The target, an anti-sigma factor antagonist from Pseudomonadota: MKIETKEVNDIVIFELDGEVDLETSPTLRKNLLKHVNVGKSVIVGMNGVAYIDSSGIASLVEAYQTSRRNSSGFVLAAISDSAMRVLQLARLDKVFTIQATIDDAVRSLNS

The starting antibody Fv: VH: QITLKESGPTLVKPTQTLTLTCTFSGFSLSTRPVYISWIRQPPGKALEWLALISRSDTTLNNPSLKSRLTVTKDTSKNQVVLTMTNMDPVDTATYYCARIYGGSNFDYWGQGTLVTVSS VL: DIQMTQSPSSLSTSVGDRVTITCRASQGIFIFLAWYQQKPGKAPKLLIYEASSLQSGVASRFSGSGSGTDFTFTISSLQPEDVATYFCQQYYSKTITFGQGTKLEIK

The predicted pose of the binder on its target:
């Protein structure tokens, strides 16, 4: 899994590419928590994520819960159909803020 | 035909190191998202997860046992090896290897091997 | 660690009866729960994953439901071959844990 990171003001944008599973989730978790712990808003671009399992979901949930505790934004963007199916089975599609594109996610956090 | 089979000693003495081998067939660890895991079950008691290993040699160990457990693999032989140090009578259990596919649930199990730890 | 508590610990009922077994997690696990059947002297067999999804090749009389902390496993009409110990397993956290099991017998 590759993670590209950029920051615009207090918004950190992650662009993920590859699979999010037991092997790769610890790295994702560490990167997400680094920024949500200091109160930055986070966008997770998932266009390149073809597969995500329960360990990946757990990492996203932890970051989301931390962002809520710190009153910062947490948005998933550009989710593939396969990753969306996993979120829907876990009933997390109604918990996360999900936007079609990274640009939409940025706009949603700046309004 | 997905199969897994545990092999190794059935009797060890306290303080000895246990080495168990899981030999599998019908799938490859190179296929994502597949893991091999070790689980044990003391006679009449609950299952206890021990460890797992990925295709890239990334491992996760049960934190209550992590200093005692080593999991390695030999992909040329389709084998995963569990090493558990300082065995004690409370470690007497049936030891299973199992496949994880698409999550951390276990879709195929070996038949298990009973390991007895006694002086 | 997330503790998994099953109820009842044992159950004796008749062929054709509906069987219900519950599993409670000590904290929320969403739907990341599996159910296994273990017959005497045999390895466990995966029946249900993601709380309610039936594993391929498993009879339709088995079902699961629930989310969060409270989960239910059901056998709609008990068959003689269903004598086994049933247990749940959470896989939300990186430390996998199992319920203590429910021993099912036929009266």
């Amino acid at each position: 899994m590759k993670i590209e990171t950029k920051e615009v003001n207090d918004i950190v944008i992650f662009e993920l590419d590859g699979e999010v599973d037991l092997e790769t989730s610890p790295t994702l978790r560490k990167n997400l928590l680094k920024h949500v712990n200091v109160g930055k808003s986070v966008i997770v671009g998932m266009n390149g994520v073809a597969y995500i399992d329960s360990s990946g979901i757990a990492s996203l949930v932890e970051a989301y819960q931390t962002s809520r505790r710190n009153s910062s934004g947490f948005v998933l963007a550009a989710i593939s159909d396969s990753a969306m199916r996993v979120l829907q089975l876990a009933r997390l599609d109604k918990v996360f803020t999900i936007q079609a594109t990274i640009d939409d996610a940025v706009r949603s956090l700046n309004s | 035909q997905i199969t897994l089979k545990e092999s190794g000693p059935t009797l060890v003495k306290p303080t000895q190191t246990l080495t168990l081998t899981c030999t599998f067939s019908g799938f490859s660890l190179s296929t994502r998202p597949v893991y091999i895991s070790w689980i044990r079950q003391p006679p009449g008691k609950a299952l206890e997860w021990l460890a797992l290993i990925s295709r890239s040699d990334t491992t996760l160990n049960n934190p209550s046992l992590k200093s005692r457990l080593t999991v390695t693999k030999d992909t040329s032989k389709n084998q995963v090896v569990l090493t558990m140090t300082n065995m004690d009578p409370v470690d007497t259990a049936t030891y299973y290897c199992a496949r994880i596919y698409g999550g951390s649930n276990f879709d195929y199990w070996g038949q298990g091997t009973l390991v007895t730890v006694s002086s | 660690d997330i503790q998994m508590t099953q109820s009842p610990s044992s159950l004796s009922t008749s062929v054709g009866d509906r069987v219900t077994i519950t599993c409670r997690a000590s904290q929320g696990i969403f739907i990341f729960l599996a159910w296994y059947q273990q017959k005497p002297g045999k390895a466990p067999k995966l029946l249900i994953y993601e709380a309610s999804s039936l594993q391929s090749g498993v009879a339709s009389r088995f079902s699961g439901s629930g989310s969060g902390t409270d989960f239910t496993f059901t056998i709609s009409s008990l068959q003689p071959e269903d004598v086994a110990t049933y247990f749940c397993q959470q896989y939300y956290s990186k430390t996998i844990t199992f319920g203590q099991g429910t021993k099912l017998e036929i009266k």

Numbering runs sequentially along each chain. The heavy chain meets a target loop where Leu22 sits among acidic Glu19, Asp21 and Glu23, with Tyr51 nearby. The light chain covers a largely nonpolar, mostly helical patch that includes target Ser54, Ile57, Ala58, Val61 and Leu92. All structures and outcomes here are computed, and none has been confirmed by experiment.

What does isoleucine do in place of heavy-chain Ser104, a CDR-H3 residue that only grazes target Leu22 and Ser54? Predicted affinity rises, and this mutant becomes the current lead. Isoleucine rests against target Leu22, probably offering it a better nonpolar partner than serine can.

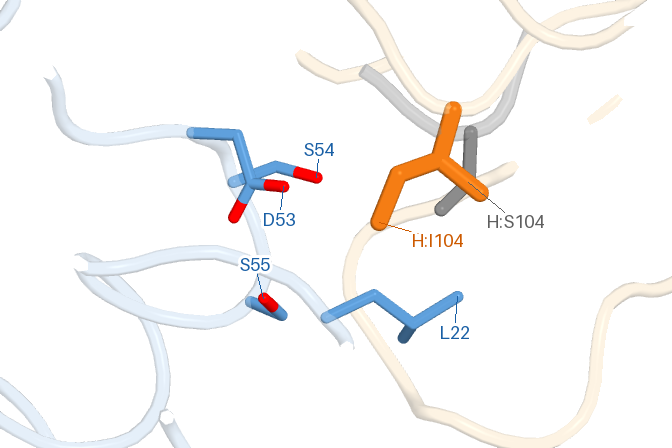
Isoleucine (orange) in place of heavy-chain Ser104 (gray), with target Leu22, Asp53, Ser54 and Ser55 (blue). Throughout, dashed lines are the polar contacts of just the one model drawn; a bond that most other predictions lack is treated as absent in the text.

What about glycine in place of heavy-chain Ile104, now lying against target Leu22? Predicted affinity falls sharply, so isoleucine stays. The model finds no reliable pose; lost packing and a floppier loop are plausible causes.

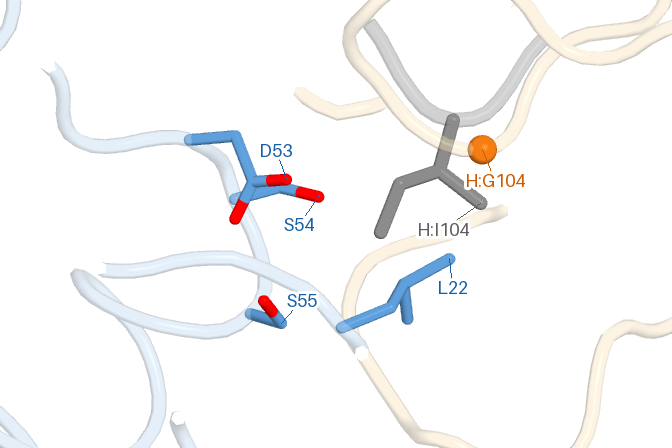
Glycine in place of heavy-chain Ile104, with target Leu22, Asp53, Ser54 and Ser55.

In CDR-H1, heavy-chain Tyr35 presses on target Leu22 and hydrogen-bonds to the backbone of Leu22 and Glu23. How does glycine fare in its place? The mutant is far less likely to bind, by the model. Its placement is too uncertain to read contacts from, but removing the side chain presumably leaves a gap beside target Leu22.

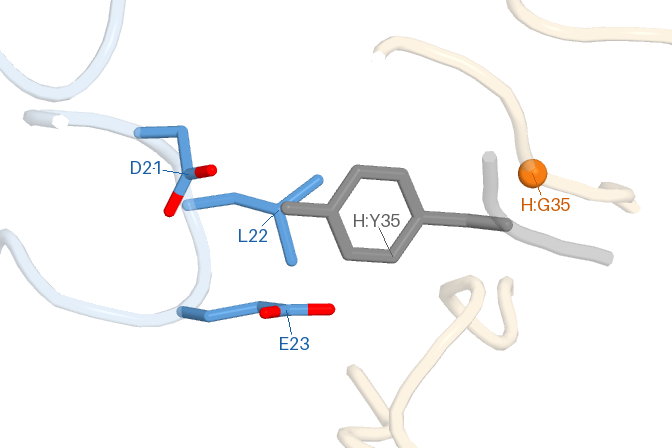
Glycine in place of heavy-chain Tyr35, with target Asp21, Leu22 and Glu23.

Heavy-chain Ser56 hydrogen-bonds to target Glu23, light-chain Phe32 covers target Ser54 and Ile57, and light-chain Tyr91 holds target Ser54 through packing and a backbone hydrogen bond. What follows from glycine, methionine and asparagine in their respective places? Predicted affinity falls. The pose shifts, methionine meets target Ser55, and the other two make no lasting contact. Losing two aromatic rings and a hydrogen bond may explain it, though their shares cannot be separated.

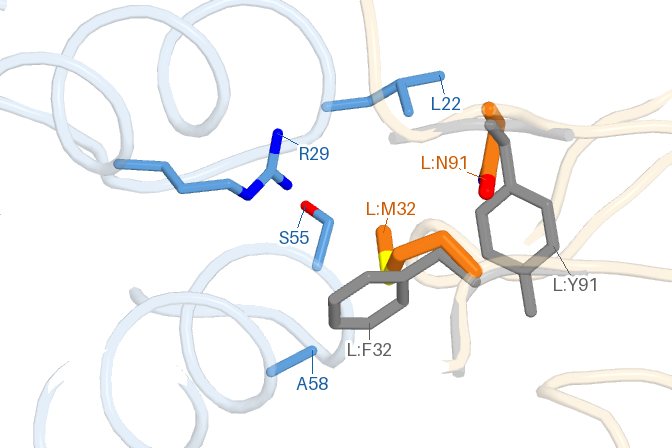
Methionine and asparagine in place of light-chain Phe32 and Tyr91, overlaid on the new pose with target Leu22, Arg29, Ser55 and Ala58.

What happens with alanine in place of heavy-chain Arg32, which forms a salt bridge with target Glu19, and threonine in place of heavy-chain Ile104, which contacts target Leu22? The pair is expected to reduce affinity greatly. In a shifted pose, alanine has no stable partner and threonine just brushes target Ser54. Lost charge pairing and lost nonpolar contact could both contribute.

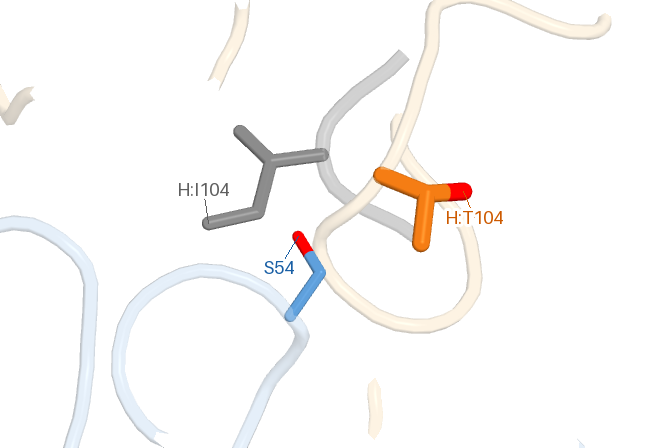
Threonine in place of heavy-chain Ile104, overlaid on the new pose with target Ser54.

How does asparagine do in place of heavy-chain Tyr35, with its hold on target Leu22 and the adjoining backbone? Predicted affinity falls steeply, and no dependable pose emerges. Asparagine can form hydrogen bonds, but its small polar amide is probably a poor surface for leucine.

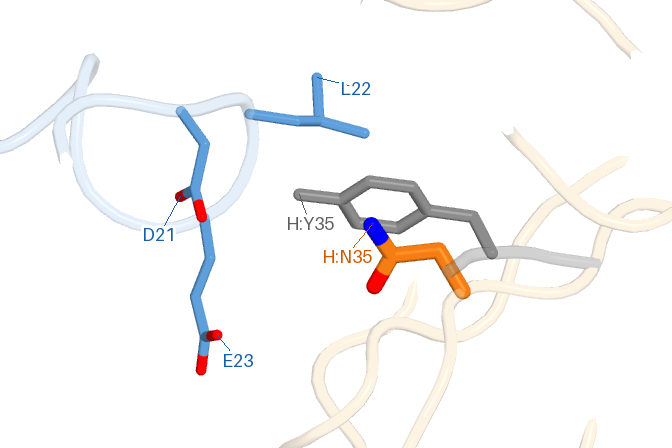
Asparagine in place of heavy-chain Tyr35, with target Asp21, Leu22 and Glu23.

In the current lead, heavy-chain Pro33 has no consistent contact, while light-chain Tyr92 touches target Ala58. What comes of histidine in place of the proline and phenylalanine in place of the tyrosine? The replacements are expected to enhance affinity, and both carry forward. Histidine hydrogen-bonds to target Glu19 and lies against it and Tyr51, while phenylalanine reaches target Ile57 as well as Ala58. Each ring seems suited to its surroundings, one polar and one nonpolar, but either could account for the gain.

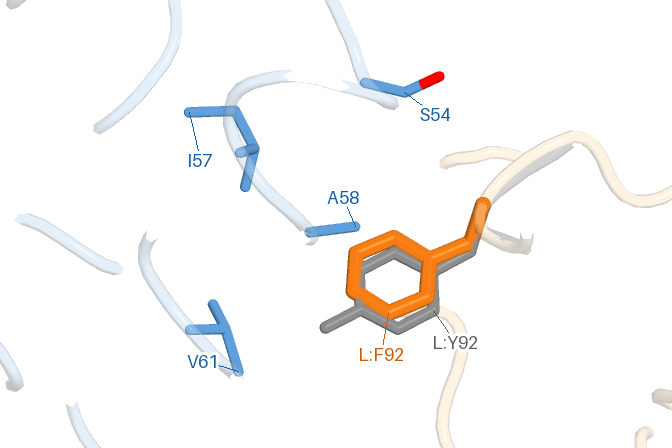
Phenylalanine in place of light-chain Tyr92, with target Ser54, Ile57, Ala58 and Val61.

What of glutamine in place of heavy-chain His33, the partner of target Glu19 and Tyr51, with threonine in place of heavy-chain Leu52, which skims target Leu22? Predicted affinity is about the same, and the current lead stays. Glutamine keeps the bond to target Glu19 and the contact with Tyr51, which may let it stand in for histidine. Threonine also skims target Leu22, while heavy-chain Ser54 and Thr58 lose contacts with target Glu23.

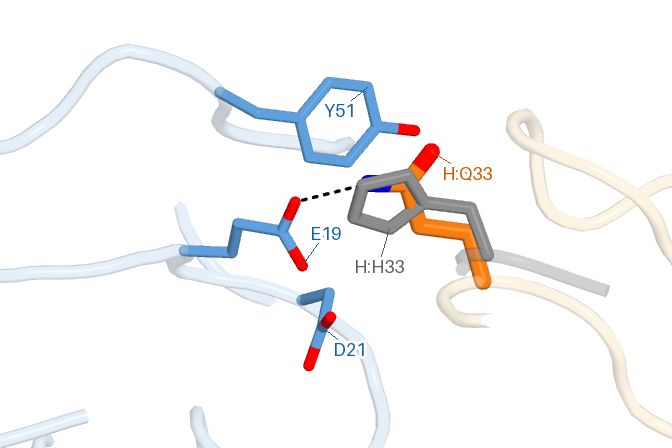
Glutamine in place of heavy-chain His33, with target Glu19, Asp21 and Tyr51.

Heavy-chain His33 hydrogen-bonds to target Glu19, heavy-chain Arg55 grazes target Glu23, and the backbone of heavy-chain Gly102 bonds to target Tyr51. What if leucine, asparagine and tyrosine take their respective places? By the model, this mutant is less likely to bind. Asparagine still grazes its neighbor, and tyrosine keeps the backbone bond while adding packing. Leucine lies against target Glu19, Asp21 and Tyr51, and covering those acids without a hydrogen bond may be part of the cost.

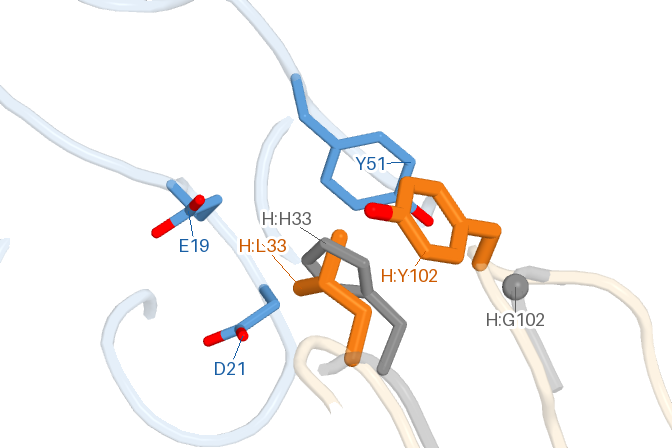
Leucine and tyrosine in place of heavy-chain His33 and Gly102, with target Glu19, Asp21 and Tyr51.

In CDR-L3, light-chain Ser93 and Ile96 lack stable contacts, and light-chain Lys94 sits near the likewise positive target Arg29. What is the effect of glycines in place of Ser93 and Lys94, with phenylalanine in place of Ile96? Predicted affinity rises greatly, making this the current lead. The pose shifts, the backbone of light-chain Gly93 hydrogen-bonds to target Arg29 and Glu62, and phenylalanine settles on target Leu22, which heavy-chain Ile104 leaves. Relieved repulsion, backbone freedom and new packing may all help.

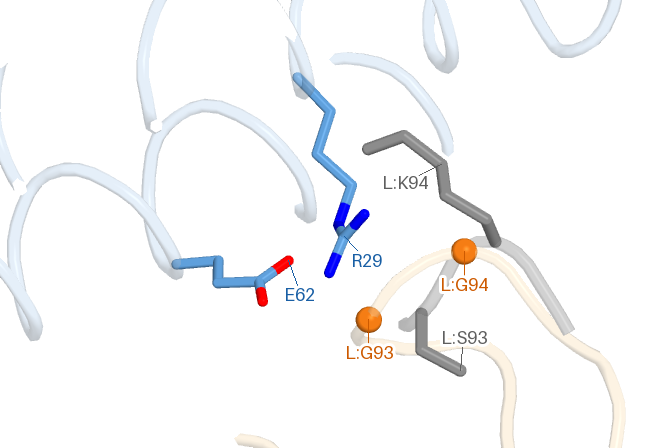
Glycines in place of light-chain Ser93 and Lys94, overlaid on the new pose with target Arg29 and Glu62.

Heavy-chain His33 now hydrogen-bonds to target Glu19 and Asp21, the backbone of heavy-chain Gly103 bonds to target Asp53, and light-chain Phe30 covers target Val61 and Leu92. How do leucine, histidine and tryptophan fare in their respective places? They are expected to reduce affinity sharply. Tryptophan adds contact with target Val95, but the pose moves and those hydrogen bonds vanish, which probably outweighs the extra surface.

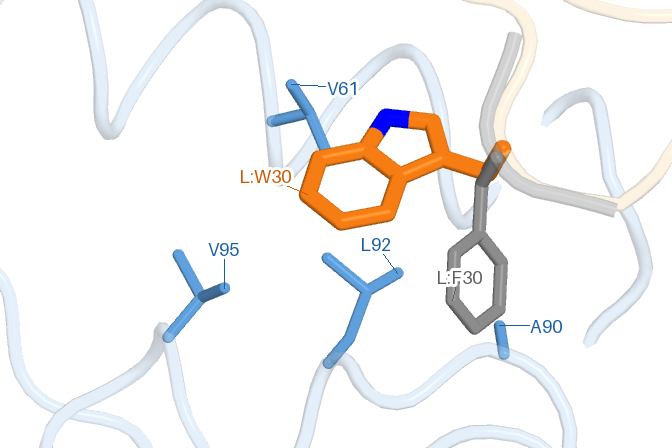
Tryptophan in place of light-chain Phe30, overlaid on the new pose with target Val61, Ala90, Leu92 and Val95.

What does tyrosine alone do in place of heavy-chain Gly103, the backbone partner of target Asp53? Predicted affinity falls a long way. The ring finds target Val86, but the backbone bond disappears, and heavy-chain His33 and Tyr35 lose their bonds to target Asp21. Bulk here seems to disturb the neighboring polar network.

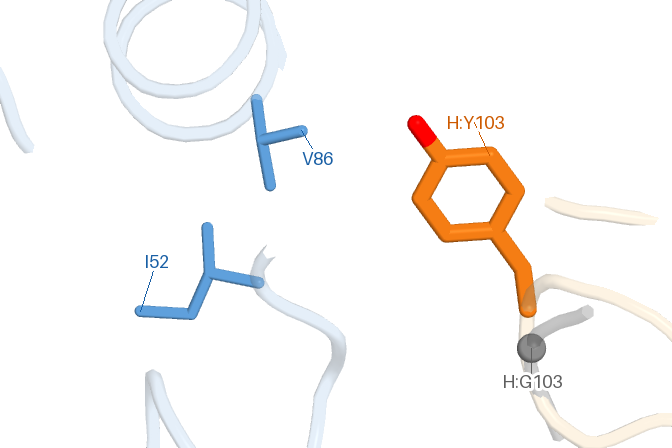
Tyrosine in place of heavy-chain Gly103, overlaid on the new pose with target Ile52 and Val86.

And proline in place of that same heavy-chain Gly103, with leucine in place of light-chain Phe30, which spans target Val61 and Leu92? The model makes binding much less likely. In the altered pose, proline has no firm contact and leucine keeps only target Leu92. Proline stiffens the backbone and lacks an amide hydrogen to donate, though the smaller light-chain residue may also matter.

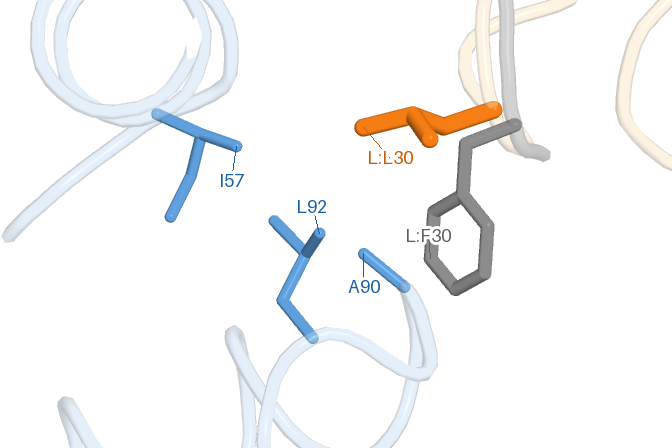
Leucine in place of light-chain Phe30, overlaid on the new pose with target Ile57, Ala90 and Leu92.

Heavy-chain Ile100 touches target Leu22; light-chain Phe32 meets target Ser54, Ile57 and Ala58; light-chain Phe92 meets target Ala58, Val61 and Glu62. What results from valine, tryptophan and leucine in their respective places? Predicted affinity falls. Valine loses touch, tryptophan trades target Ala58 for Ala90, and leucine retains only target Ala58. Thinner packing is a likely cause, along with the loss of heavy-chain Gly103's bond to target Asp53.

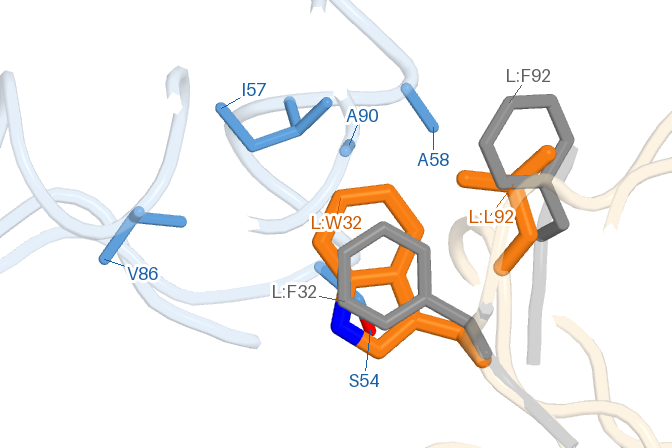
Tryptophan and leucine in place of light-chain Phe32 and Phe92, overlaid on the new pose with target Ser54, Ile57, Ala58, Val86 and Ala90.

Heavy-chain Ser56 bonds to target Glu23, light-chain Phe32 covers target Ser54, Ile57 and Ala58, and light-chain Gly94 brushes target Arg29. What if they become threonine, tyrosine and serine, respectively? This is expected to reduce affinity. Threonine keeps the bond, tyrosine loses target Ala58, and serine grazes target Leu22 and Pro26. Heavy-chain Gly103 again loses its backbone bond, but the contacts single out no one replacement.

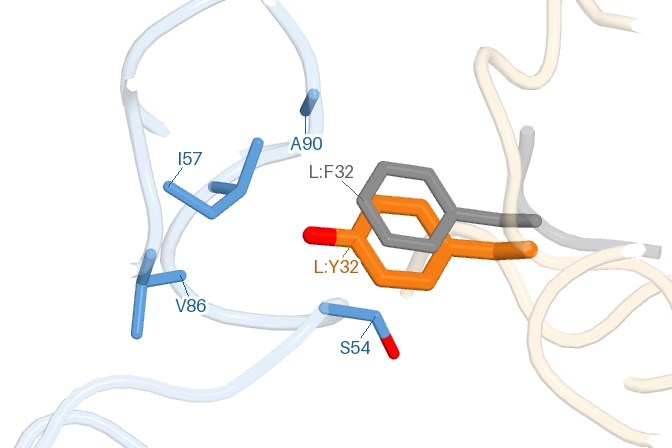
Tyrosine in place of light-chain Phe32, overlaid on the new pose with target Ser54, Ile57, Val86 and Ala90.

In the current lead, heavy-chain Tyr35 lies against target Leu22 and Glu23 and hydrogen-bonds to target Asp21 and the Glu23 backbone. How does valine do in its place? Predicted affinity hardly changes, and tyrosine stays. Valine gives up the bonds yet still touches target Leu22, suggesting that packing is what counts here.

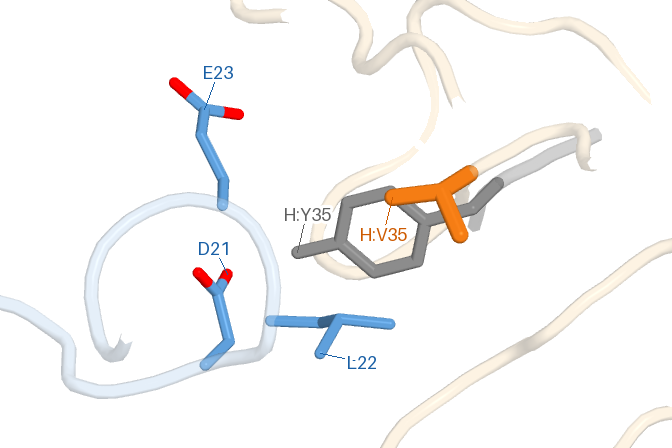
Valine in place of heavy-chain Tyr35, with target Asp21, Leu22 and Glu23.

What about histidine in place of heavy-chain Tyr35, against that same loop? The mutant is about as likely to bind, by the model, and the current lead stands. Histidine rests on target Leu22 and Glu23 without tyrosine's bonds, again pointing to packing. Glycine and asparagine were tested in an earlier lead, however, so the surroundings may also affect this tolerance.

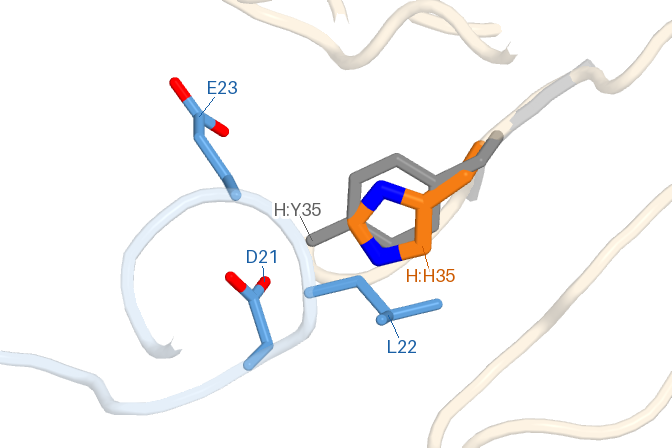
Histidine in place of heavy-chain Tyr35, with target Asp21, Leu22 and Glu23.

The best design overall, with predicted affinity far above the start: VH: QITLKESGPTLVKPTQTLTLTCTFSGFSLSTRHVYISWIRQPPGKALEWLALISRSDTTLNNPSLKSRLTVTKDTSKNQVVLTMTNMDPVDTATYYCARIYGGINFDYWGQGTLVTVSS VL: DIQMTQSPSSLSTSVGDRVTITCRASQGIFIFLAWYQQKPGKAPKLLIYEASSLQSGVASRFSGSGSGTDFTFTISSLQPEDVATYFCQQYFGGTFTFGQGTKLEIK

It carries heavy-chain His33 and Ile104 and light-chain Phe92, Gly93, Gly94 and Phe96.

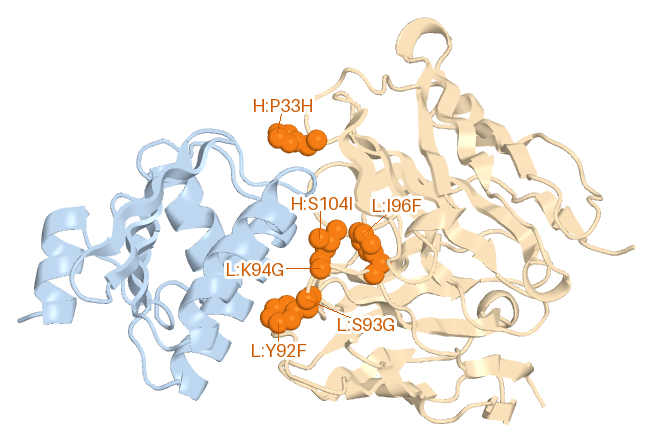
The final complex, with the target pale blue, the binder pale orange and side chains that differ from the start as orange spheres.

The predictions favor surrounding target Leu22 with nonpolar surface, supplied by heavy-chain Leu52, Leu60 and Ile100, light-chain Tyr91 and Phe96, and tyrosine, valine or histidine at heavy-chain position 35. The flanking acids suit a positive charge at heavy-chain position 32 and hydrogen-bond donors at heavy-chain positions 33, 54, 56 and 58. Along the helical patch, the model prefers phenylalanines at light-chain positions 30, 32 and 92, although these were varied only in combination, and isoleucine at heavy-chain position 104.

Glycine is favored where the backbone approaches the target, at heavy-chain position 103 and light-chain positions 93 and 94. The predictions argue against bulk at heavy-chain position 103, glycine or asparagine at heavy-chain position 35 and glycine at heavy-chain position 104. More tentatively, they discourage leucine at heavy-chain position 33 and a positive charge beside target Arg29.